# Mutational analysis of a minibinder against an Amycolatopsis DUF1795 protein

Target, a DUF1795 domain-containing protein from Amycolatopsis: MVATIPVPIEFSLPEGWRSVPPDAVNAEEVAFVALRPPSLKGFTPNITITGELQDRGVPLSQLADEALERLRRGAPDAQLGRRNEVGSADNPGLTQAVRMSLLLDDKPEQLVQLQVFLGMRDTRDESRYAVLQIVLSALAEQFSQVVGDFQNFLSTIRPEGAR

Starting minibinder, 92 residues: KLVIYMFSDKNPKDRKIIEELEKNDDDSGKKGRYKSNKSPEEQLDEYEDLFKDDPAVRKLIKKYRKALKKAKKDGGDEDEVIEKFRKELRKQ

Backbone model:
């Protein structure tokens, strides 16, 4: 069964980005996948979304630290770059850039993830609060080409039914 | 838990998907709002769009659209219908 996000959201994709069913690409652990072809060196730029219910008191920095720890289990050289906290107490956000090495055809390549954490209430049940984890992944040499698209994408995300 | 997804054109399954996306790039003008929680019908719509040039998969989708319509009319389990579709799709 494909993962879901406990607070329903709406969004738009930027030009050139296409959604795919997560189970069609063996990504059943995430709720949403978008790809931006073509691949380069066997890597396709991608956006994934997951989400979990959370208590409103949990700092996004704690969740971001936990995400970095999980990443380091698979990529021990993962290095945190810039982290920014944004938004408000009612709609908090955090972004963090993480860089790591990836072997592609036995050659080292640099991968960048821009990880975004957004706190969000369900418009239909304000007792439900979720934090979305939205991740852009691209090789370093692809990143400047897609980061603007990702920022535009982030600006379109809202709870379903919000005005 | 996998936290790095490559979606590689060097993986045969992923390559097939990527090639379908590149082939249908001229459909980019059909942009709409996306929802995180898709109905069973919306899920089939996404598969149909992805596999519109694959006759065997399109036939499978038509079969499961009928099954979904019957389940909805009869009060059956729509999630079970979609899961059966996914299992059968993996065999393609």
């Amino acid at each position: 069964m494909v993962a879901t996000i406990p607070v329903p959201i709406e969004f738009s994709l930027p030009e050139g980005w296409r959604s795919v069913p997560p189970d069609a690409v063996n990504a059943e652990e995430v709720a949403f996948v978008a790809l931006r072809p073509p691949s380069l060196k066997g890597f396709t730029p991608n956006i994934t979304i997951t989400g979990e219910l959370q208590d409103r008191g949990v700092p996004l920095s704690q969740l971001a630290d936990e995400a970095l720890e999980r990443l380091r289990r698979g990529a021990p050289d993962a290095q945190l770059g810039r982290r920014n906290e944004v938004g408000s107490a009612d709609n908090p956000g955090l972004t963090q850039a993480v860089r790591m090495s990836l072997l592609l055809d036995d050659k080292p390549e640099q991968l960048v993830q821009l990880q975004v954490f957004l706190g969000m209430r369900d418009t239909r049940d304000e007792s439900r609060y979720a934090v979305l984890q939205i991740v852009l992944s691209a090789l370093a040499e692809q990143f400047s080409q897609v980061v603007g698209d990702f920022q535009n994408f982030l600006s379109t995300i809202r709870p379903e039914g919000a005005r | 838990k996998l936290v790095i997804y490559m979606f590689s054109d060097k993986n045969p399954k992923d390559r097939k998907i990527i090639e379908e996306l590149e082939k249908n790039d001229d459909d980019s003008g059909k942009k709409g709002r996306y929802k995180s929680n898709k109905s069973p019908e919306e899920q089939l719509d996404e598969y149909e769009d992805l596999f519109k040039d694959d006759p065997a998969v399109r036939k499978l989708i038509k079969k499961y659209r009928k099954a979904l319509k019957k389940a909805k009319k009869d009060g059956g389990d729509e999630d079970e219908v979609i899961e059966k579709f996914r299992k059968e799709l993996r065999k393609q």

The site consists mostly of target loops and strands. The binder's N-terminal loop runs past target Phe43, Thr44 and Asn46, its first two helices meet the target stretch from Arg18 to Val25, and the loop between them pairs with the backbone of target Ile9 and Phe11. All structures and binding effects described here are computed rather than measured.

## Step 1: Val3Ser and Glu46His

The binder first receives Val3Ser and Glu46His. Val3, in the N-terminal loop, touches target Leu71 and Gln113, while Glu46, in helix 2, hydrogen-bonds to target Ser19 and rests against Pro21. The pair is expected to strengthen the complex and gives the current lead. Ser3 keeps the same partners, whereas His46 adds a bond to the Ser19 backbone and lies along target residues 19 to 21. That closer fit may explain the gain, although this step cannot separate the mutations.

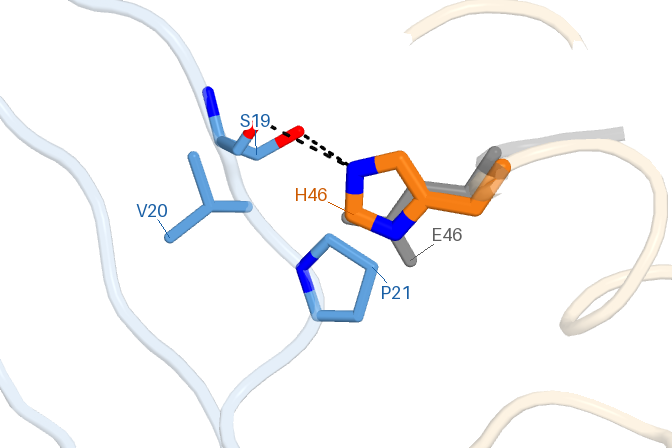
Glu46His beside target Ser19, Val20 and Pro21, with the old side chain gray, the new one orange and the target's residues blue. Each close-up shows one of several predicted models, with close polar atoms joined by dashes; the text goes by what most predictions agree on, which may be fewer bonds.

## Step 2: Lys1His, Lys10Thr and Ile18Leu

Lys1His, Lys10Thr and Ile18Leu come together. Binder Lys1 contacts target Glu29 and Thr50, Lys10 forms a salt bridge with target Asp105, and Ile18, in helix 1, only grazes the site. Introduced into this binder, they are a predicted setback and are discarded. Leu18 reaches target Pro37, but the Thr50 hydrogen bond and the salt bridge disappear, which plausibly costs more.

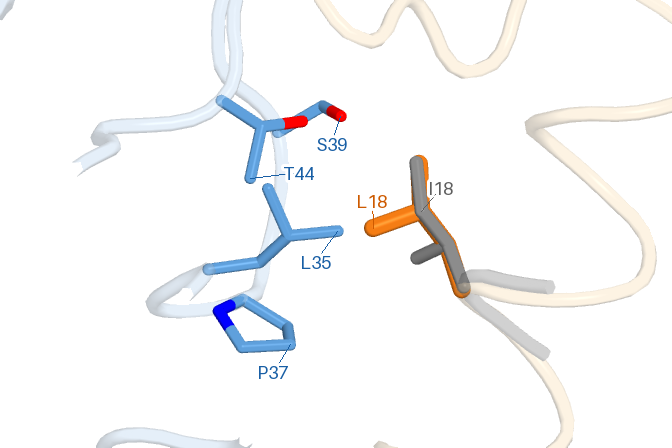
Ile18Leu near target Leu35, Pro37, Ser39 and Thr44.

## Step 3: Phe7His

Phe7His replaces a ring in the binder's N-terminal loop that sits among target Val25, Ala27, Val33, Leu35 and Asn46. The binder ends up with far worse predicted binding, so Phe7 stays. No reliable placement emerges; a smaller, polar imidazole probably suits this largely hydrophobic patch poorly.

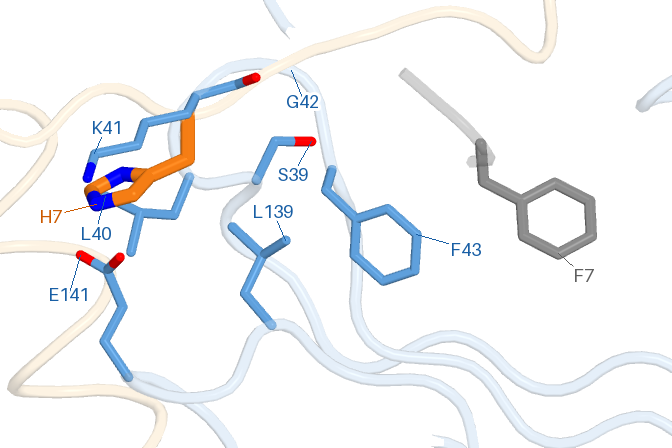
The Phe7His variant laid onto the earlier design's pose, with target Ser39 to Phe43, Leu139 and Glu141.

## Step 4: Lys1Asn and Tyr47Leu

Lys1Asn removes the lysine beside target Glu29, and Tyr47Leu replaces a helix 2 ring that touches target Pro21 and Ala24 and hydrogen-bonds to Asp23. Relative to the current lead, the modelled interaction is much weaker, and both are dropped. The bound arrangement is uncertain. Losing the tyrosine hydroxyl may matter, but either mutation could be responsible.

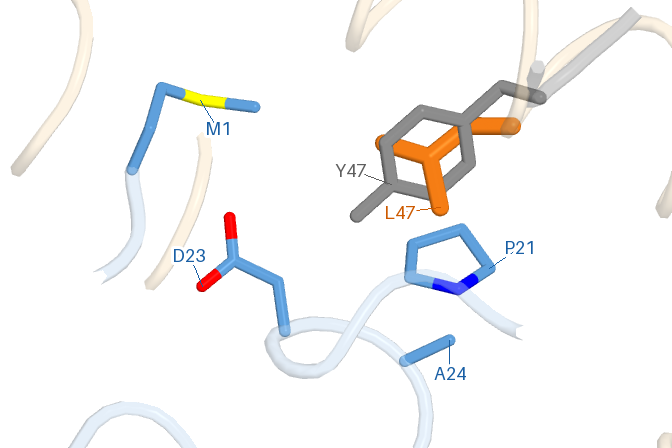
Tyr47Leu near target Met1, Pro21, Asp23 and Ala24.

## Step 5: Lys1Asp, Asp9Trp and Tyr47Val

Lys1Asp and Tyr47Val revisit those positions, while Asp9Trp alters a loop residue touching target Ser39. Predicted engagement with the target fades sharply, and the variant is set aside. Without a dependable structure, the candidate causes include repulsion from target Glu29, the bulk of tryptophan and the missing tyrosine.

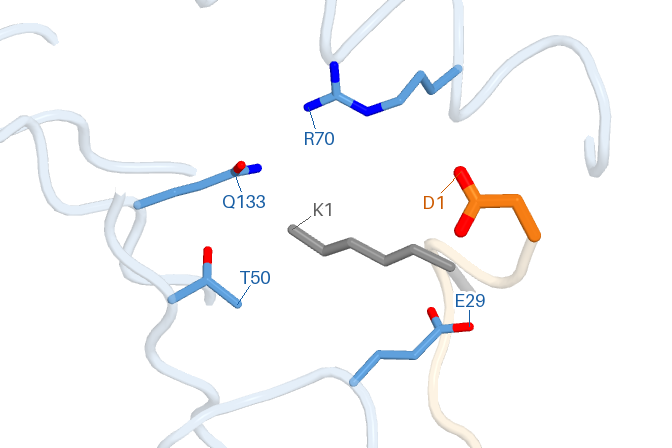
Lys1Asp near target Glu29, Thr50, Arg70 and Gln133.

## Step 6: Ser8Ala

Ser8Ala removes a binder hydroxyl that hydrogen-bonds to the backbone of target Gly42. The mutation is expected to weaken the complex greatly and is rejected. The binder can no longer be placed with confidence, suggesting that this small polar contact holds the loop in position.

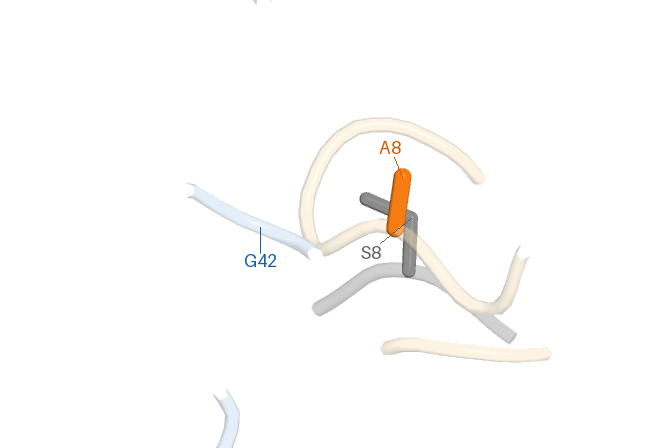
Ser8Ala beside target Gly42.

## Step 7: Lys13Arg, Leu21Ala and Lys35Tyr

This step combines Lys13Arg, Leu21Ala and Lys35Tyr. In binder helix 1, Lys13 meets target Asp23 and Ala24, and Leu21 nestles among target Arg18, Val20, Leu35 and Pro37; loop residue Lys35 is peripheral. Together they are a severe setback for computed binding and are not kept. No clear binding mode results. Alanine would leave the leucine's space unfilled, a plausible cause that is not tested alone.

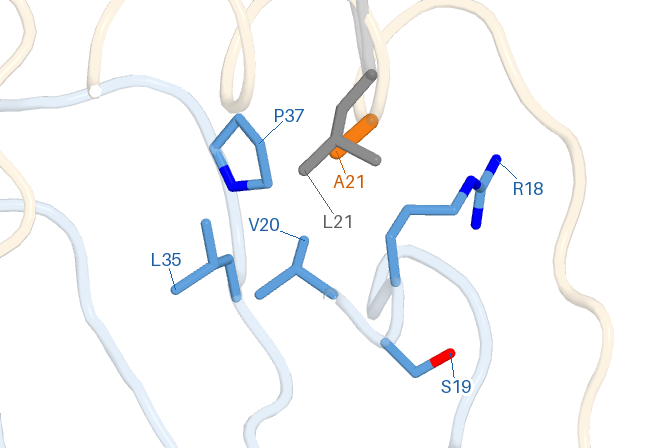
Leu21Ala among target Arg18, Ser19, Val20, Leu35 and Pro37.

## Step 8: Lys10Arg

Lys10Arg exchanges the binder's loop cation that touches target Gly42 and pairs with Asp105. The binder is predicted to bind about as well as before, and Lys10 remains. Arginine preserves both contacts, so the charge may matter more than the group carrying it.

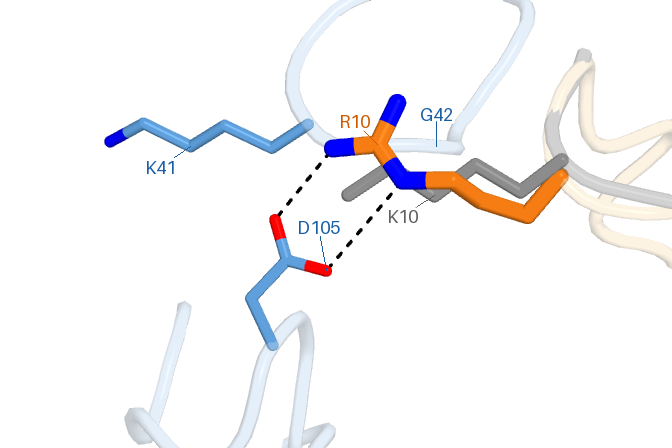
Lys10Arg near target Lys41, Gly42 and Asp105.

## Step 9: Ile4Leu, Asp14Tyr and Asn24Glu

Ile4Leu alters a loop residue lodged against target Leu71, Met100, Leu102 and Leu111. Asp14Tyr changes a helix 1 residue skimming target Val25, and Asn24Glu a loop residue whose backbone bonds to target Arg18. The three make the modelled interaction far weaker than the current lead's and are abandoned. The hydrophobic cluster may prefer isoleucine's shape, but no trustworthy structure shows which mutation is at fault.

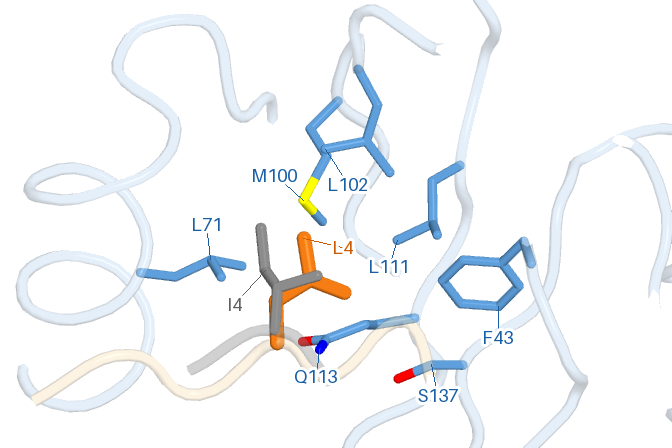
Ile4Leu among target Phe43, Leu71, Met100, Leu102 and Leu111.

## Step 10: His46Glu

His46Glu restores the starting residue where histidine lies along target Ser19, Val20 and Pro21. Engagement is predicted to fade, so His46 is retained. Glutamate keeps a hydrogen bond to Ser19 but loses the bond to its backbone and the packing against it. Because binder Ser3 is unchanged, this isolates a benefit of histidine, probably from those contacts.

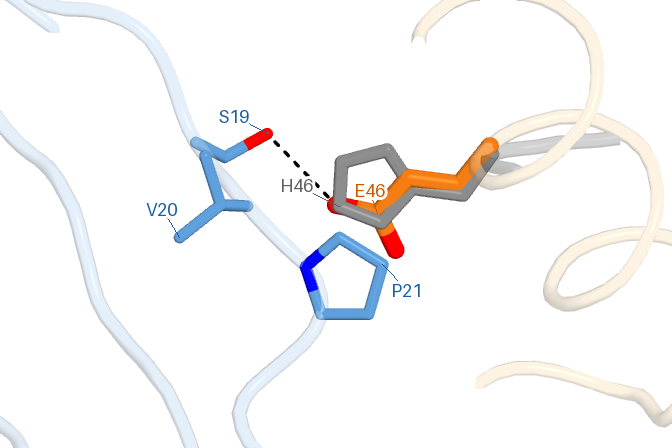
His46Glu beside target Ser19, Val20 and Pro21.

## Step 11: Lys1Leu, Asp9His and Ile17Leu

Lys1Leu and Asp9His alter the loop's contacts with target Glu29 and Ser39, while Ile17Leu changes a helix 1 residue facing target Val20, Ala24 and Val25. The combination is expected to weaken the complex substantially and is discarded. Its geometry is unresolved. Every variant replacing binder Lys1 has fared worse, though always with other mutations present.

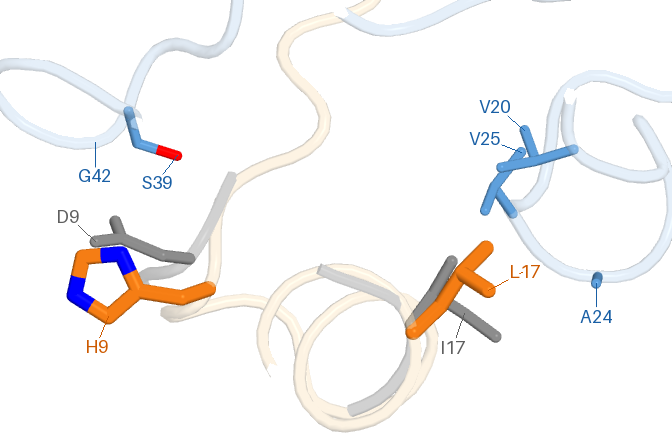
Ile17Leu and Asp9His with target Val20, Ala24, Val25, Ser39 and Gly42.

## Step 12: Lys13Arg

Lys13Arg, now alone, replaces the lysine that bonds to the backbone of target Asp23 and touches Ala24. It is a neutral change for predicted binding and is not adopted. Arginine adds hydrogen bonds to target Ala24 and Asn26, perhaps offset by bonds lost elsewhere. This points toward Leu21Ala or Lys35Tyr as the problem in step 7.

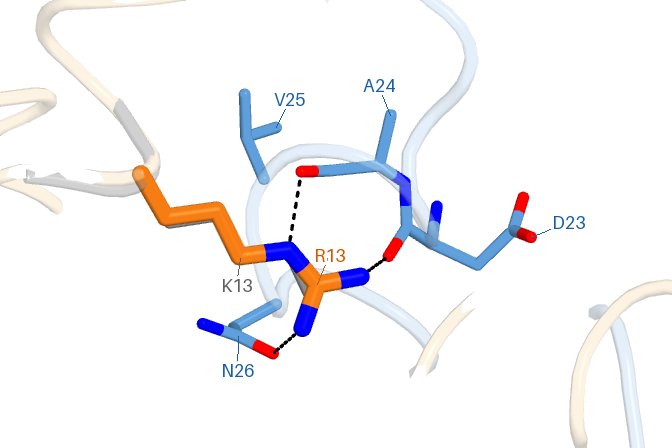
Lys13Arg beside target Asp23, Ala24, Val25 and Asn26.

## Step 13: Ile17Val

Ile17Val trims one carbon from the binder side chain facing target Val20, Ala24 and Val25. The binder ends up with better predicted binding and becomes the current lead. Valine keeps those partners, while binder Asn11 and Lys13 gain hydrogen bonds to target Asn26 and Val25, respectively. The smaller residue may let helix 1 settle more closely against this loop.

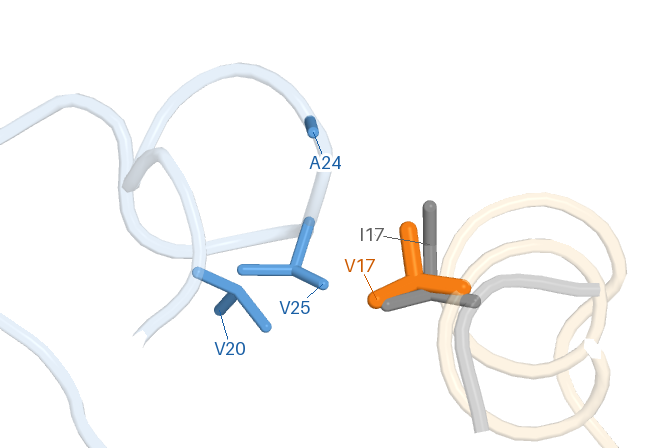
Ile17Val against target Val20, Ala24 and Val25.

## Step 14: Leu21Ile

Leu21Ile moves the branch point of a binder residue that contacts target Arg18, Val20, Leu35 and Pro37. Relative to the current lead, the computed interaction is weaker, and leucine stays. Isoleucine has the same neighbours, but its backbone bond to Arg18 is lost, as is a salt bridge from binder Lys13 to target Glu28. A shift of the helix could account for both.

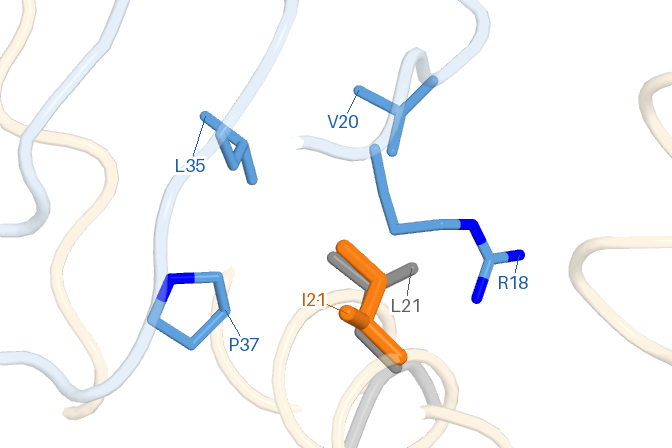
Leu21Ile among target Arg18, Val20, Leu35 and Pro37.

## Step 15: Asn24Val, Ser36Val and Leu50Val

Asn24Val, Ser36Val and Leu50Val enter together. In the binder's connecting loop, Asn24 bonds through its backbone to target Arg18, and Ser36 touches target Ile5 and hydrogen-bonds to Ile9; Leu50, in helix 2, touches target Pro21. Predicted engagement intensifies, and all three join the current lead. Val36 gives up the hydrogen bonds but contacts target Ile5, Ile9, Phe11, Ala31 and Phe32. Val24 only brushes Arg18, and Val50 shifts to target Val20. Covering the hydrophobic patch with Val36 is an attractive explanation, although its contribution is not isolated.

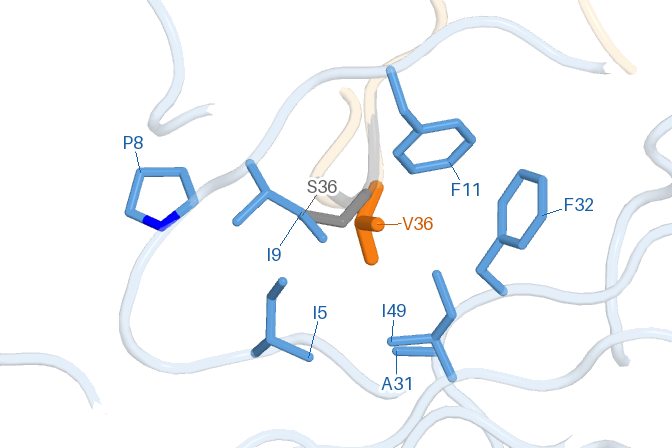
Ser36Val among target Ile5, Ile9, Phe11, Ala31 and Phe32.

## Step 16: Leu21Ile

Leu21Ile recurs in a binder whose Leu21 keeps its neighbours but now lacks the backbone bond to target Arg18. Here it is expected to leave the complex about as strong as before, and it is not carried forward. That bond returns while other contacts are exchanged elsewhere. The contrast with step 14 suggests that the effect depends on the surrounding sequence.

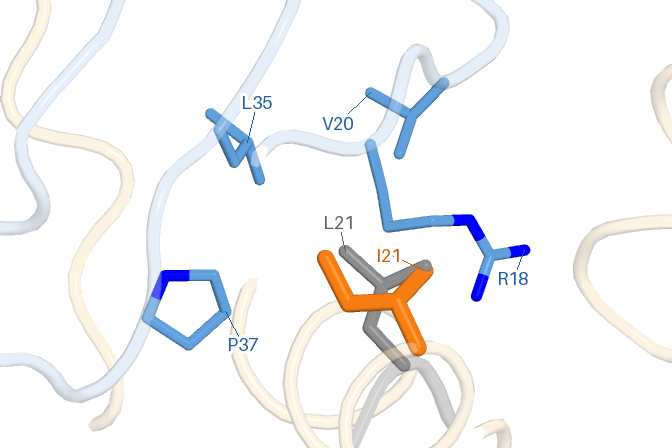
Leu21Ile beside target Arg18, Val20, Leu35 and Pro37.

## The resulting design and the target's preferences

The best design carries Val3Ser, Ile17Val, Asn24Val, Ser36Val, Glu46His and Leu50Val. It is predicted to bind far better than the start, with a confidently modelled interface.

Final sequence: KLSIYMFSDKNPKDRKVIEELEKVDDDSGKKGRYKVNKSPEEQLDHYEDVFKDDPAVRKLIKKYRKALKKAKKDGGDEDEVIEKFRKELRKQ

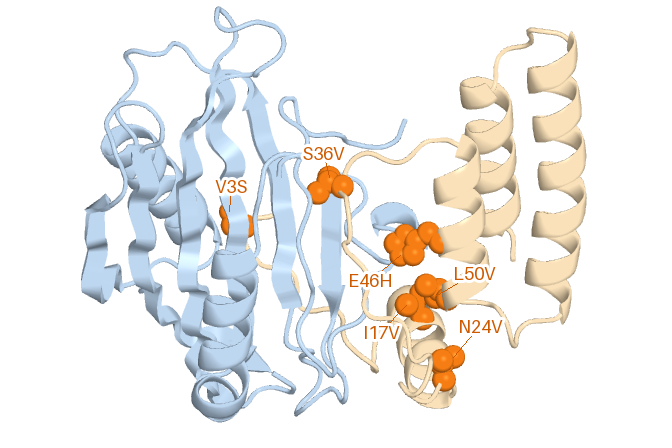
The final complex, with the target pale blue, the binder pale orange and side chains that differ from the start as orange spheres.

The predictions favor a binder whose N-terminal loop keeps Phe7 against target Val25, Val33 and Leu35, and the Ser8 hydroxyl at target Gly42. Either lysine or arginine serves at position 10, opposite target Asp105. In the helices, they favor compact valine at 17, leucine at 21, and histidine over glutamate at 46, all gathered around target Val20. Combined mutations give less direct support for valine at 36, beside target Ile9 and Phe11, and for keeping binder Lys1, Ile4 and Tyr47.

The clearest changes to avoid are a polar ring at 7 and loss of the hydroxyl at 8, while isoleucine at 21 is neutral at best. Overall, the predictions favor close coverage of the target's hydrophobic patches, supported by side-chain hydrogen bonds to the backbone of its loops.